A leucine midway along a helix sits at the heart of this site, with loops bearing aromatic and charged side chains nearby. The target is a plasmid pRiA4b Orf3-like domain-containing protein from Chryseobacterium, and the binder is a two-helix minibinder of 72 residues. Every structure and every effect on binding described here is a computational prediction, not a measurement.

Target sequence: MIEENLIQFKIHILGISPQIFRRFVVSDKTTIEQLHHLIQIIMGWDGYFLHEFHIWGRFYGSSFSNDCEVPLSHFDFKEKDKFTYTYNFYEFWEHELRIERIYPLGSSSHYPKVIAGKRACPIEGIGGAKYYEEAITRQLLWCYDMLQEVAESIEDKKFPDIDFDEVPSWYLHHNSERFDKGRINKALNKLYQKNGDPDFWYTLGDYSEFLAQ

Starting binder: NELFERALELEEKKEELEEKVDEFAEEEEENDGDNSYSKKLLKIVKQFFSRLDNWLDRLRDEAEEKEEEEEE

Predicted starting complex, target first:
């Protein structure tokens, strides 16, 4: 029997250009349900909405009673194969996953991990991919207005009085162009360190412990 | 398009805003008492300049992609 393999995926969000993407590596023993959890951590999302995978005409996920414990090795993927992942059926965050490489697990291999990416993943609640650019533009304009108010206060020798509560909190910290590989891999590492506890995967419904830090 | 034109307008104003923010930061440090609000404000302001630069770079990348597509 061939040893356990690693799969390198590229995932990107459909409908956004330039692409928001991540390259990541997982074991082919990873199940479809586990893959969903990994994608949520990689995207920086909370996992509260329904999801589905569409793989060769069959659906897996929250709304389907297919075998969610099916490992990725079951599909006998080849390089360049692809399938879709949709999260949140109100906003429809559609993704394409592409198999880039399949290779044997080595003794020094580290997985799961993100190895590359571009841009920040969108904030949940923006309304979907087609509304994301407008949301970022509104954030930037608010930031510009705030900076102009600070400059005017300084010129008038007045203390700035900025109301940070007038906007959603993500306005203050979201940078649409920043990819933080280290933070994502720290979260994945916490997840992997608990691997080997058979109940571990069933307790991952709340990802806030892994994402907000 | 409209996003590209906004990028050009923001770029023109960036240097003036950076100078004024730096003046504010220097004055607060010199007059420092309890300055937790001023430190929070300075951090946010500097992060916003970084965001402006990244956003402008992305808009330039989009303009270059469209020019390449039109030349085909």

That leucine is the target's Leu147, met at the outset by the binder's Leu17, Val45, Phe48 and Phe49. Each candidate is compared with the parent sequence, meaning the best design so far.

For R51I, predicted binding to the target is much higher. The binder's Arg51 hydrogen-bonds to the target's backbone at Tyr171, Leu172 and His174, whereas isoleucine simply rests against His174 and Asn175. The binder's Lys20 also loses its salt bridge to the target's Glu155. A compact nonpolar side chain may settle here more cheaply than a flexible, charged one that must shed water. The change is carried forward.

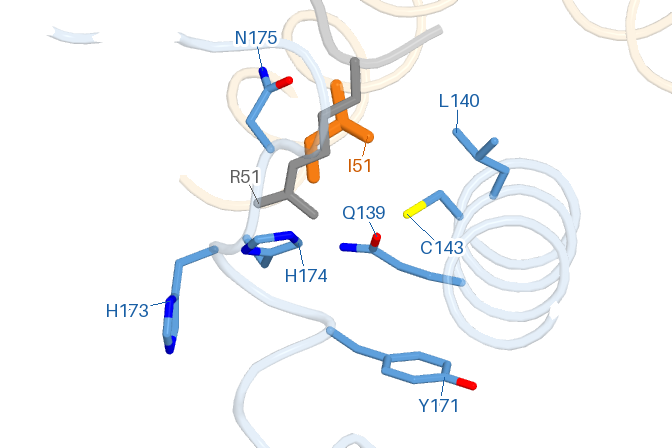
R51I near the target's Tyr171, His174 and Asn175, with the old side chain in gray, the new one in orange and target residues in blue. In every panel, a dashed line is a polar contact in that particular model; the description keeps to bonds found in a majority of the models.

Against the parent sequence, Y37L, L41M and E62I together are predicted to make a far poorer binder. In the parent, Tyr37 lies against the target's Phe159, Leu41 meets Val150 and Pro160, and Glu62 grazes Pro18. The candidate cannot be placed reliably on the target, so its contacts are unknown. Disturbed packing at the Phe159 loop is a plausible cause, but no single change can be blamed, and none is kept.

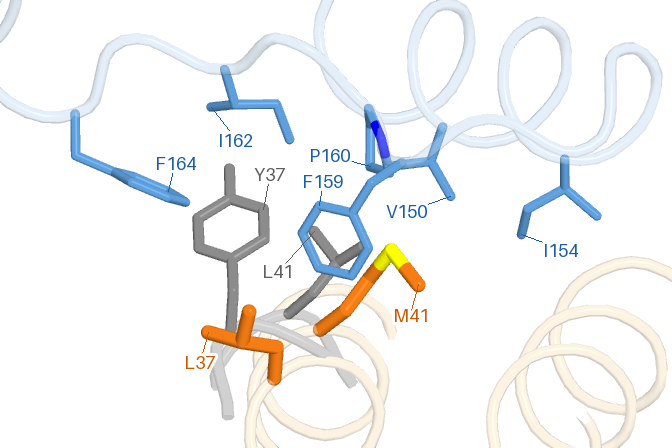
Y37L and L41M beside the target's Val150, Phe159, Pro160 and Phe164.

It seems that E16V and N54D, placed in the parent sequence, favor predicted binding. The binder's position 16 makes no lasting target contact either way. Asp54 keeps the asparagine's hydrogen bond to the target's Asn175 and its contact with Glu177, and adds a salt bridge to Arg178. That charge pair is the likelier explanation, although valine is not tested separately. Both changes stay.

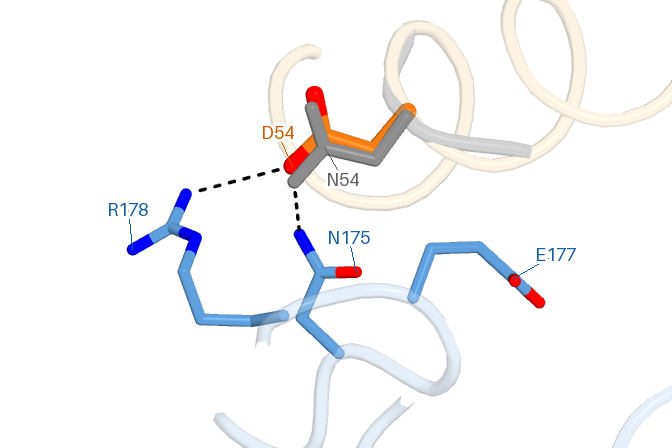
N54D with the target's Asn175, Glu177 and Arg178.

With F24Y, computed binding holds about steady. The binder's ring still meets the target's Phe159 and now reaches Pro160, while its Val21 loses touch with Ile154. The added hydroxyl finds no hydrogen-bond partner on the target, and the parent keeps phenylalanine.

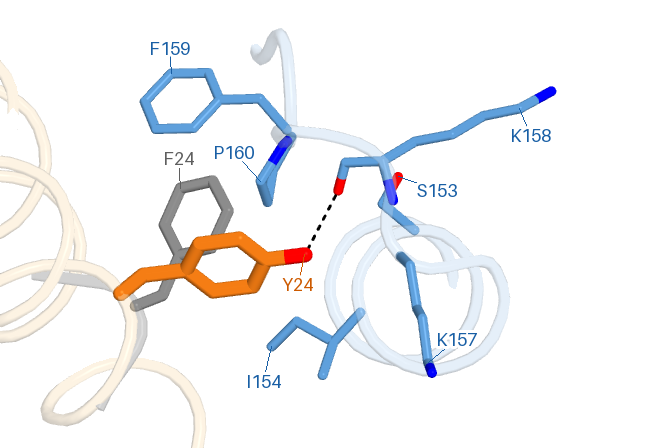
F24Y near the target's Ile154, Phe159 and Pro160.

The combination of L17V, K40R and F48A is predicted to leave the binder better than its parent. Val17 retains the contact with the target's Ala151 and adds Ile154, and Arg40 reaches Phe164, which the lysine does not steadily touch. Ala48 keeps Cys143 and Leu147 but gives up the ring's contacts with Trp142, Met146 and Leu172. Elsewhere, the binder's Lys13 gains a salt bridge to Glu155. Removing bulk may let the helices seat better, though the credit cannot be divided. All three changes are adopted.

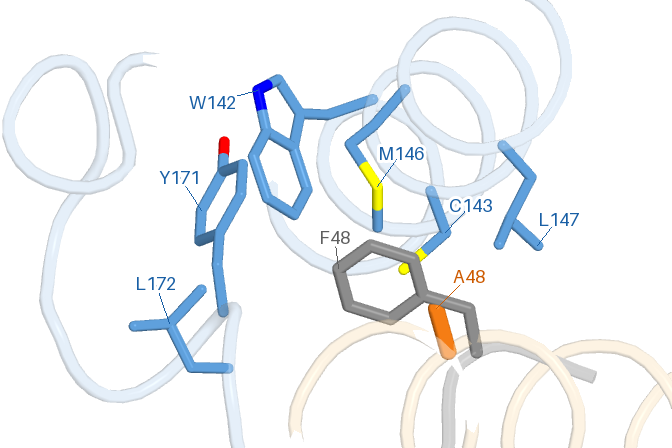
F48A facing the target's Trp142, Cys143, Met146, Leu147 and Leu172.

R58A appears inconsequential for modelled binding. The binder's Arg58 touches the target's Pro18 and forms a salt bridge with Glu177, but also sits near the positive Arg119. Alanine only touches Glu177, so lost attraction and relieved repulsion may roughly cancel. Arginine remains.

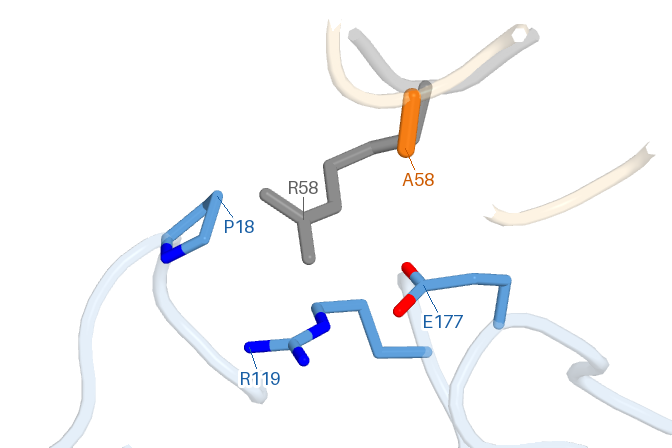
R58A with the target's Pro18, Arg119 and Glu177.

For A7Q, F24L and F49L together, predicted binding is lower. The binder's position 7 only brushes the target's Tyr144 in either form, and Leu49 still meets Leu147. The visible loss is at position 24, where phenylalanine contacts Ile154, Phe159 and Pro160, while leucine merely skims Ile154 and Pro160. Leucine may be too small there, but the other changes could contribute. The set is dropped.

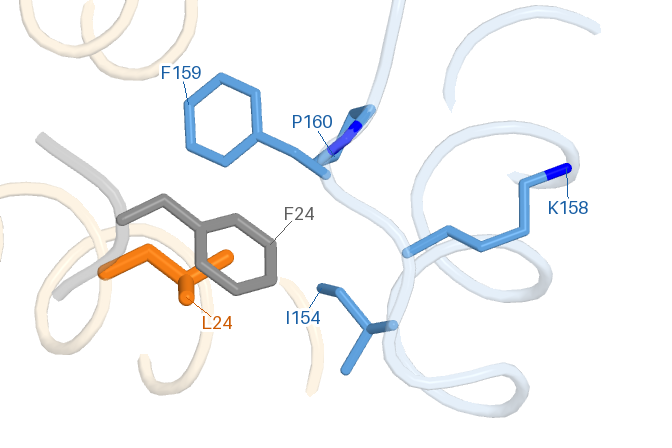
F24L beside the target's Ile154, Phe159 and Pro160.

Against the parent sequence, I44T is predicted to leave binding essentially unchanged. Threonine keeps the contact with the target's Phe164 and loses Leu172, while the binder's Arg40 picks up a salt bridge to Asp165. The position seems to tolerate a smaller, more polar residue, but the parent retains isoleucine.

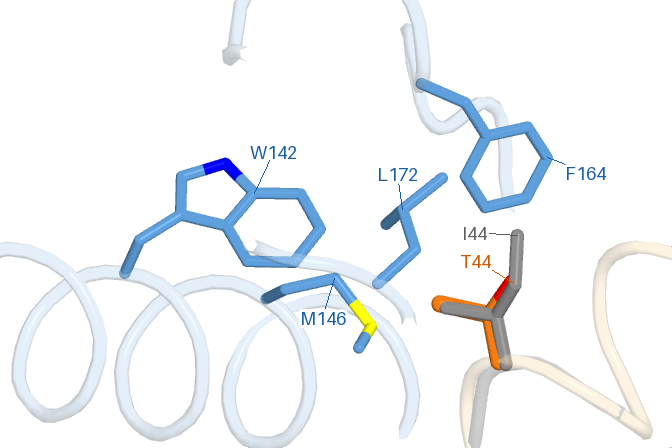
I44T near the target's Trp142, Met146, Phe164 and Leu172.

It seems that F49A, D54Y and W55I together are strongly unfavorable to predicted binding. Ala49 no longer reaches the target's Leu147. Tyr54 touches Glu177 but forfeits both the hydrogen bond to Asn175 and the salt bridge to Arg178, and the binder's Ser50 loses its hydrogen bond to that arginine too. Ile55 still meets Leu140, with less surface to offer than tryptophan. Nonpolar and polar contacts go at once, so their shares are unclear. The parent stands.

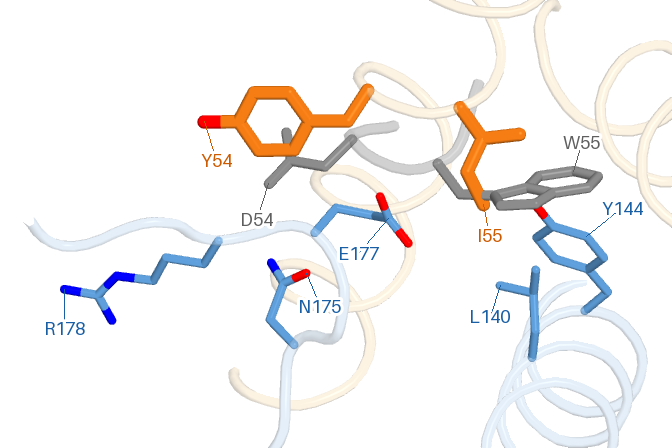
D54Y and W55I with the target's Leu140, Asn175, Glu177 and Arg178.

For N31K, expected binding is about level. Neither side chain holds a contact with the target, so the new charge presumably faces solvent. A few contacts lapse elsewhere without apparent cost, and the change is not taken up.

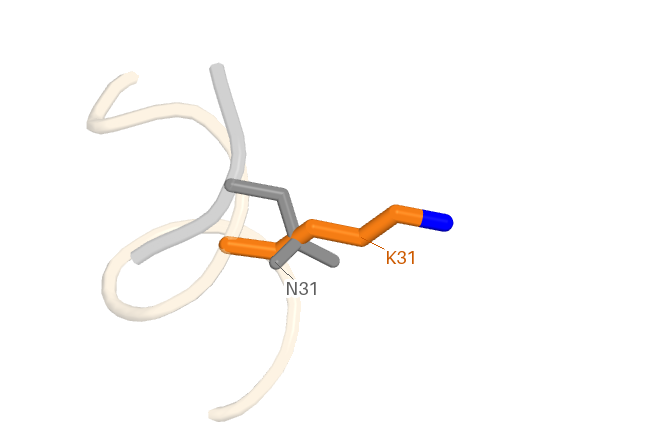
N31K, with no target residue close enough to be drawn.

Compared with the parent sequence, L3D, A48V and I51R are predicted to give a much poorer binder. Leu3 lies against the target's Leu140, Leu141 and Tyr144, a greasy patch ill suited to aspartate, which hardly reaches Leu141 and Tyr144. Val48 adds a contact with Met146. Arg51 regains backbone hydrogen bonds to Tyr171 and Leu172 but loses the isoleucine's contacts with Cys143 and His174, and the binder's Gln47 lets go of His173. Given the earlier single change at position 51, arginine probably explains part of the drop. All three are discarded.

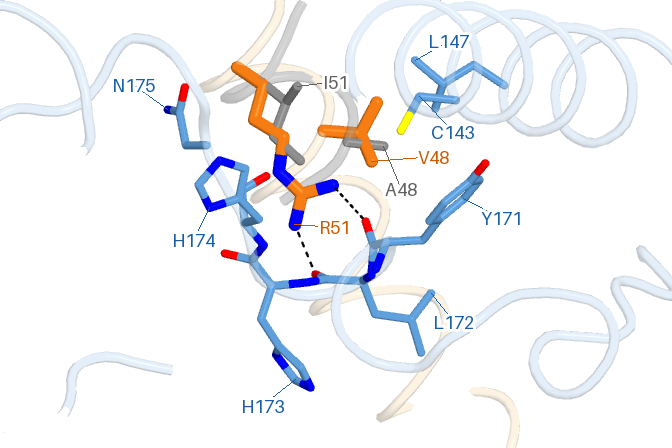
I51R and A48V near the target's Cys143, Leu147, Tyr171, Leu172 and His174.

Placed in the parent sequence, E65K seems to matter little to computed binding. The binder's Glu65 only grazes the target's Lys118, and lysine makes no persistent contact. The position is probably too peripheral for charge to count, and glutamate stays.

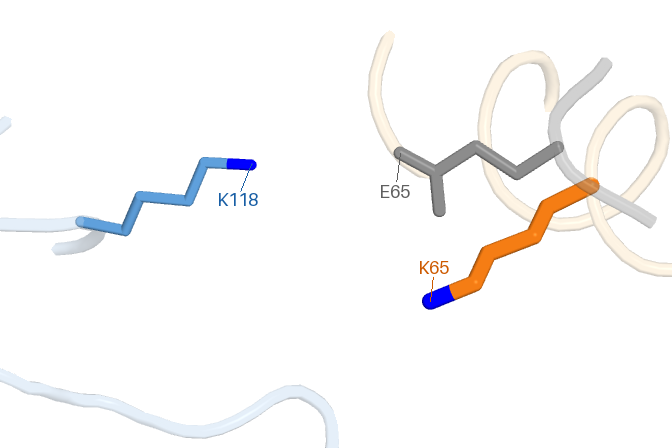
E65K near the target's Lys118.

For F24W, predicted binding is higher. Tryptophan meets the same target residues as phenylalanine, Ile154, Phe159 and Pro160, while the binder's Leu41 loses Pro160. The list of partners does not explain the gain, but the broader indole may cover this nonpolar patch more fully. That would fit tyrosine making no difference and leucine appearing in a poorer candidate. Trp24 joins the parent sequence.

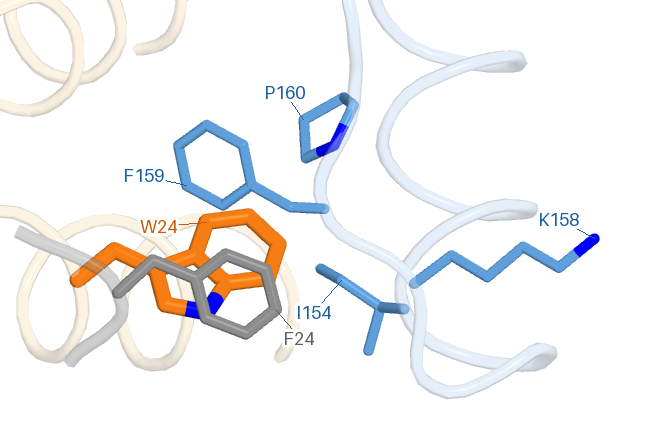
F24W against the target's Ile154, Phe159 and Pro160.

Against the parent sequence, F49L is predicted to leave a poorer binder. Leucine still touches the target's Leu147, but the binder loses Leu3's contact with Tyr144, Lys13's salt bridge to Glu155 and Gln47's hydrogen bond to the His173 backbone. The ring may help set how both helices sit. This change could also account for some or all of the earlier loss with A7Q and F24L. Phe49 is retained.

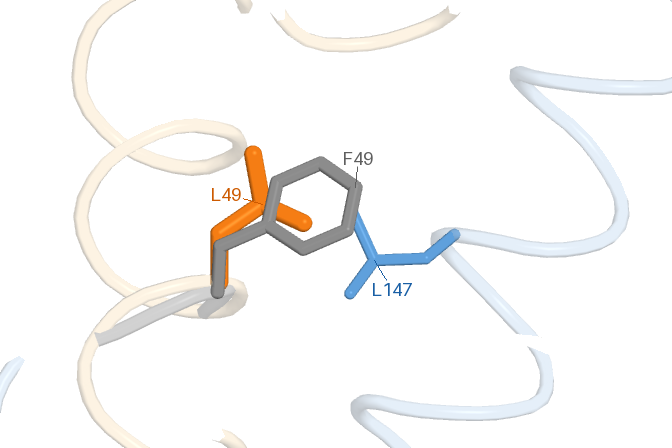
F49L beside the target's Leu147.

It seems that L3F makes little difference to predicted binding. Phenylalanine keeps the target's Leu141 and Tyr144 but misses Leu140, and a few contacts slip along the binder's second helix. Either hydrophobic residue appears adequate, and leucine stays.

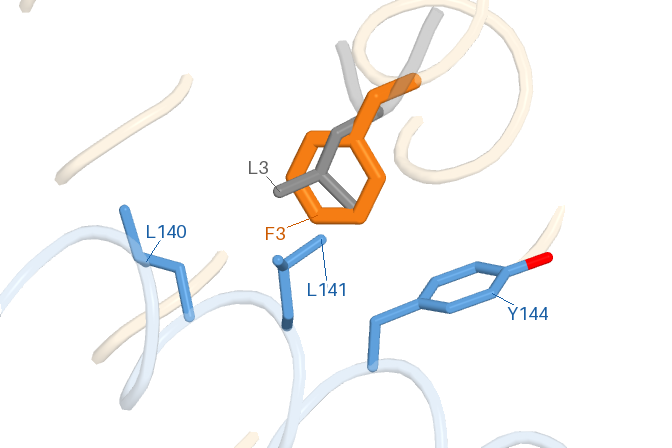
L3F with the target's Leu140, Leu141 and Tyr144.

The best design overall is the candidate that introduces F24W, and it also carries E16V, L17V, K40R, F48A, R51I and N54D. It is predicted to bind far better than the starting design, with a confidently modelled interface.

Final binder: NELFERALELEEKKEVVEEKVDEWAEEEEENDGDNSYSKRLLKIVKQAFSILDDWLDRLRDEAEEKEEEEEE

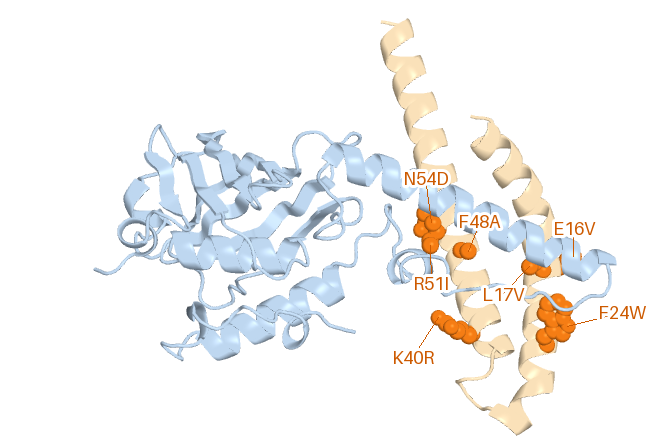
The whole final complex, with the target in pale blue, the binder in pale orange and side chains that differ from the start as orange spheres.

The predictions favor a binder that covers the target's helix from Leu140 to Ile154 with nonpolar side chains and engages the loops beyond it. The clearest preferences, each tested alone, are isoleucine over arginine at binder position 51, beside the target's Cys143, His174 and Asn175; tryptophan at 24, against Ile154, Phe159 and Pro160; and phenylalanine over leucine at 49, on Leu147. Grouped changes give weaker support for aspartate at 54 facing Arg178, a small residue at 48, Val17 and Arg40. They also suggest keeping a hydrophobic residue at 3 and leaving Tyr37, Leu41 and Trp55 in place. Binder positions 31, 44, 58 and 65 tolerate the substitutions tried. What the predictions argue against is shrinking the aromatic side chains at 24 and 49, putting charge on the Leu140 patch, and choosing arginine at 51 for the sake of its hydrogen bonds.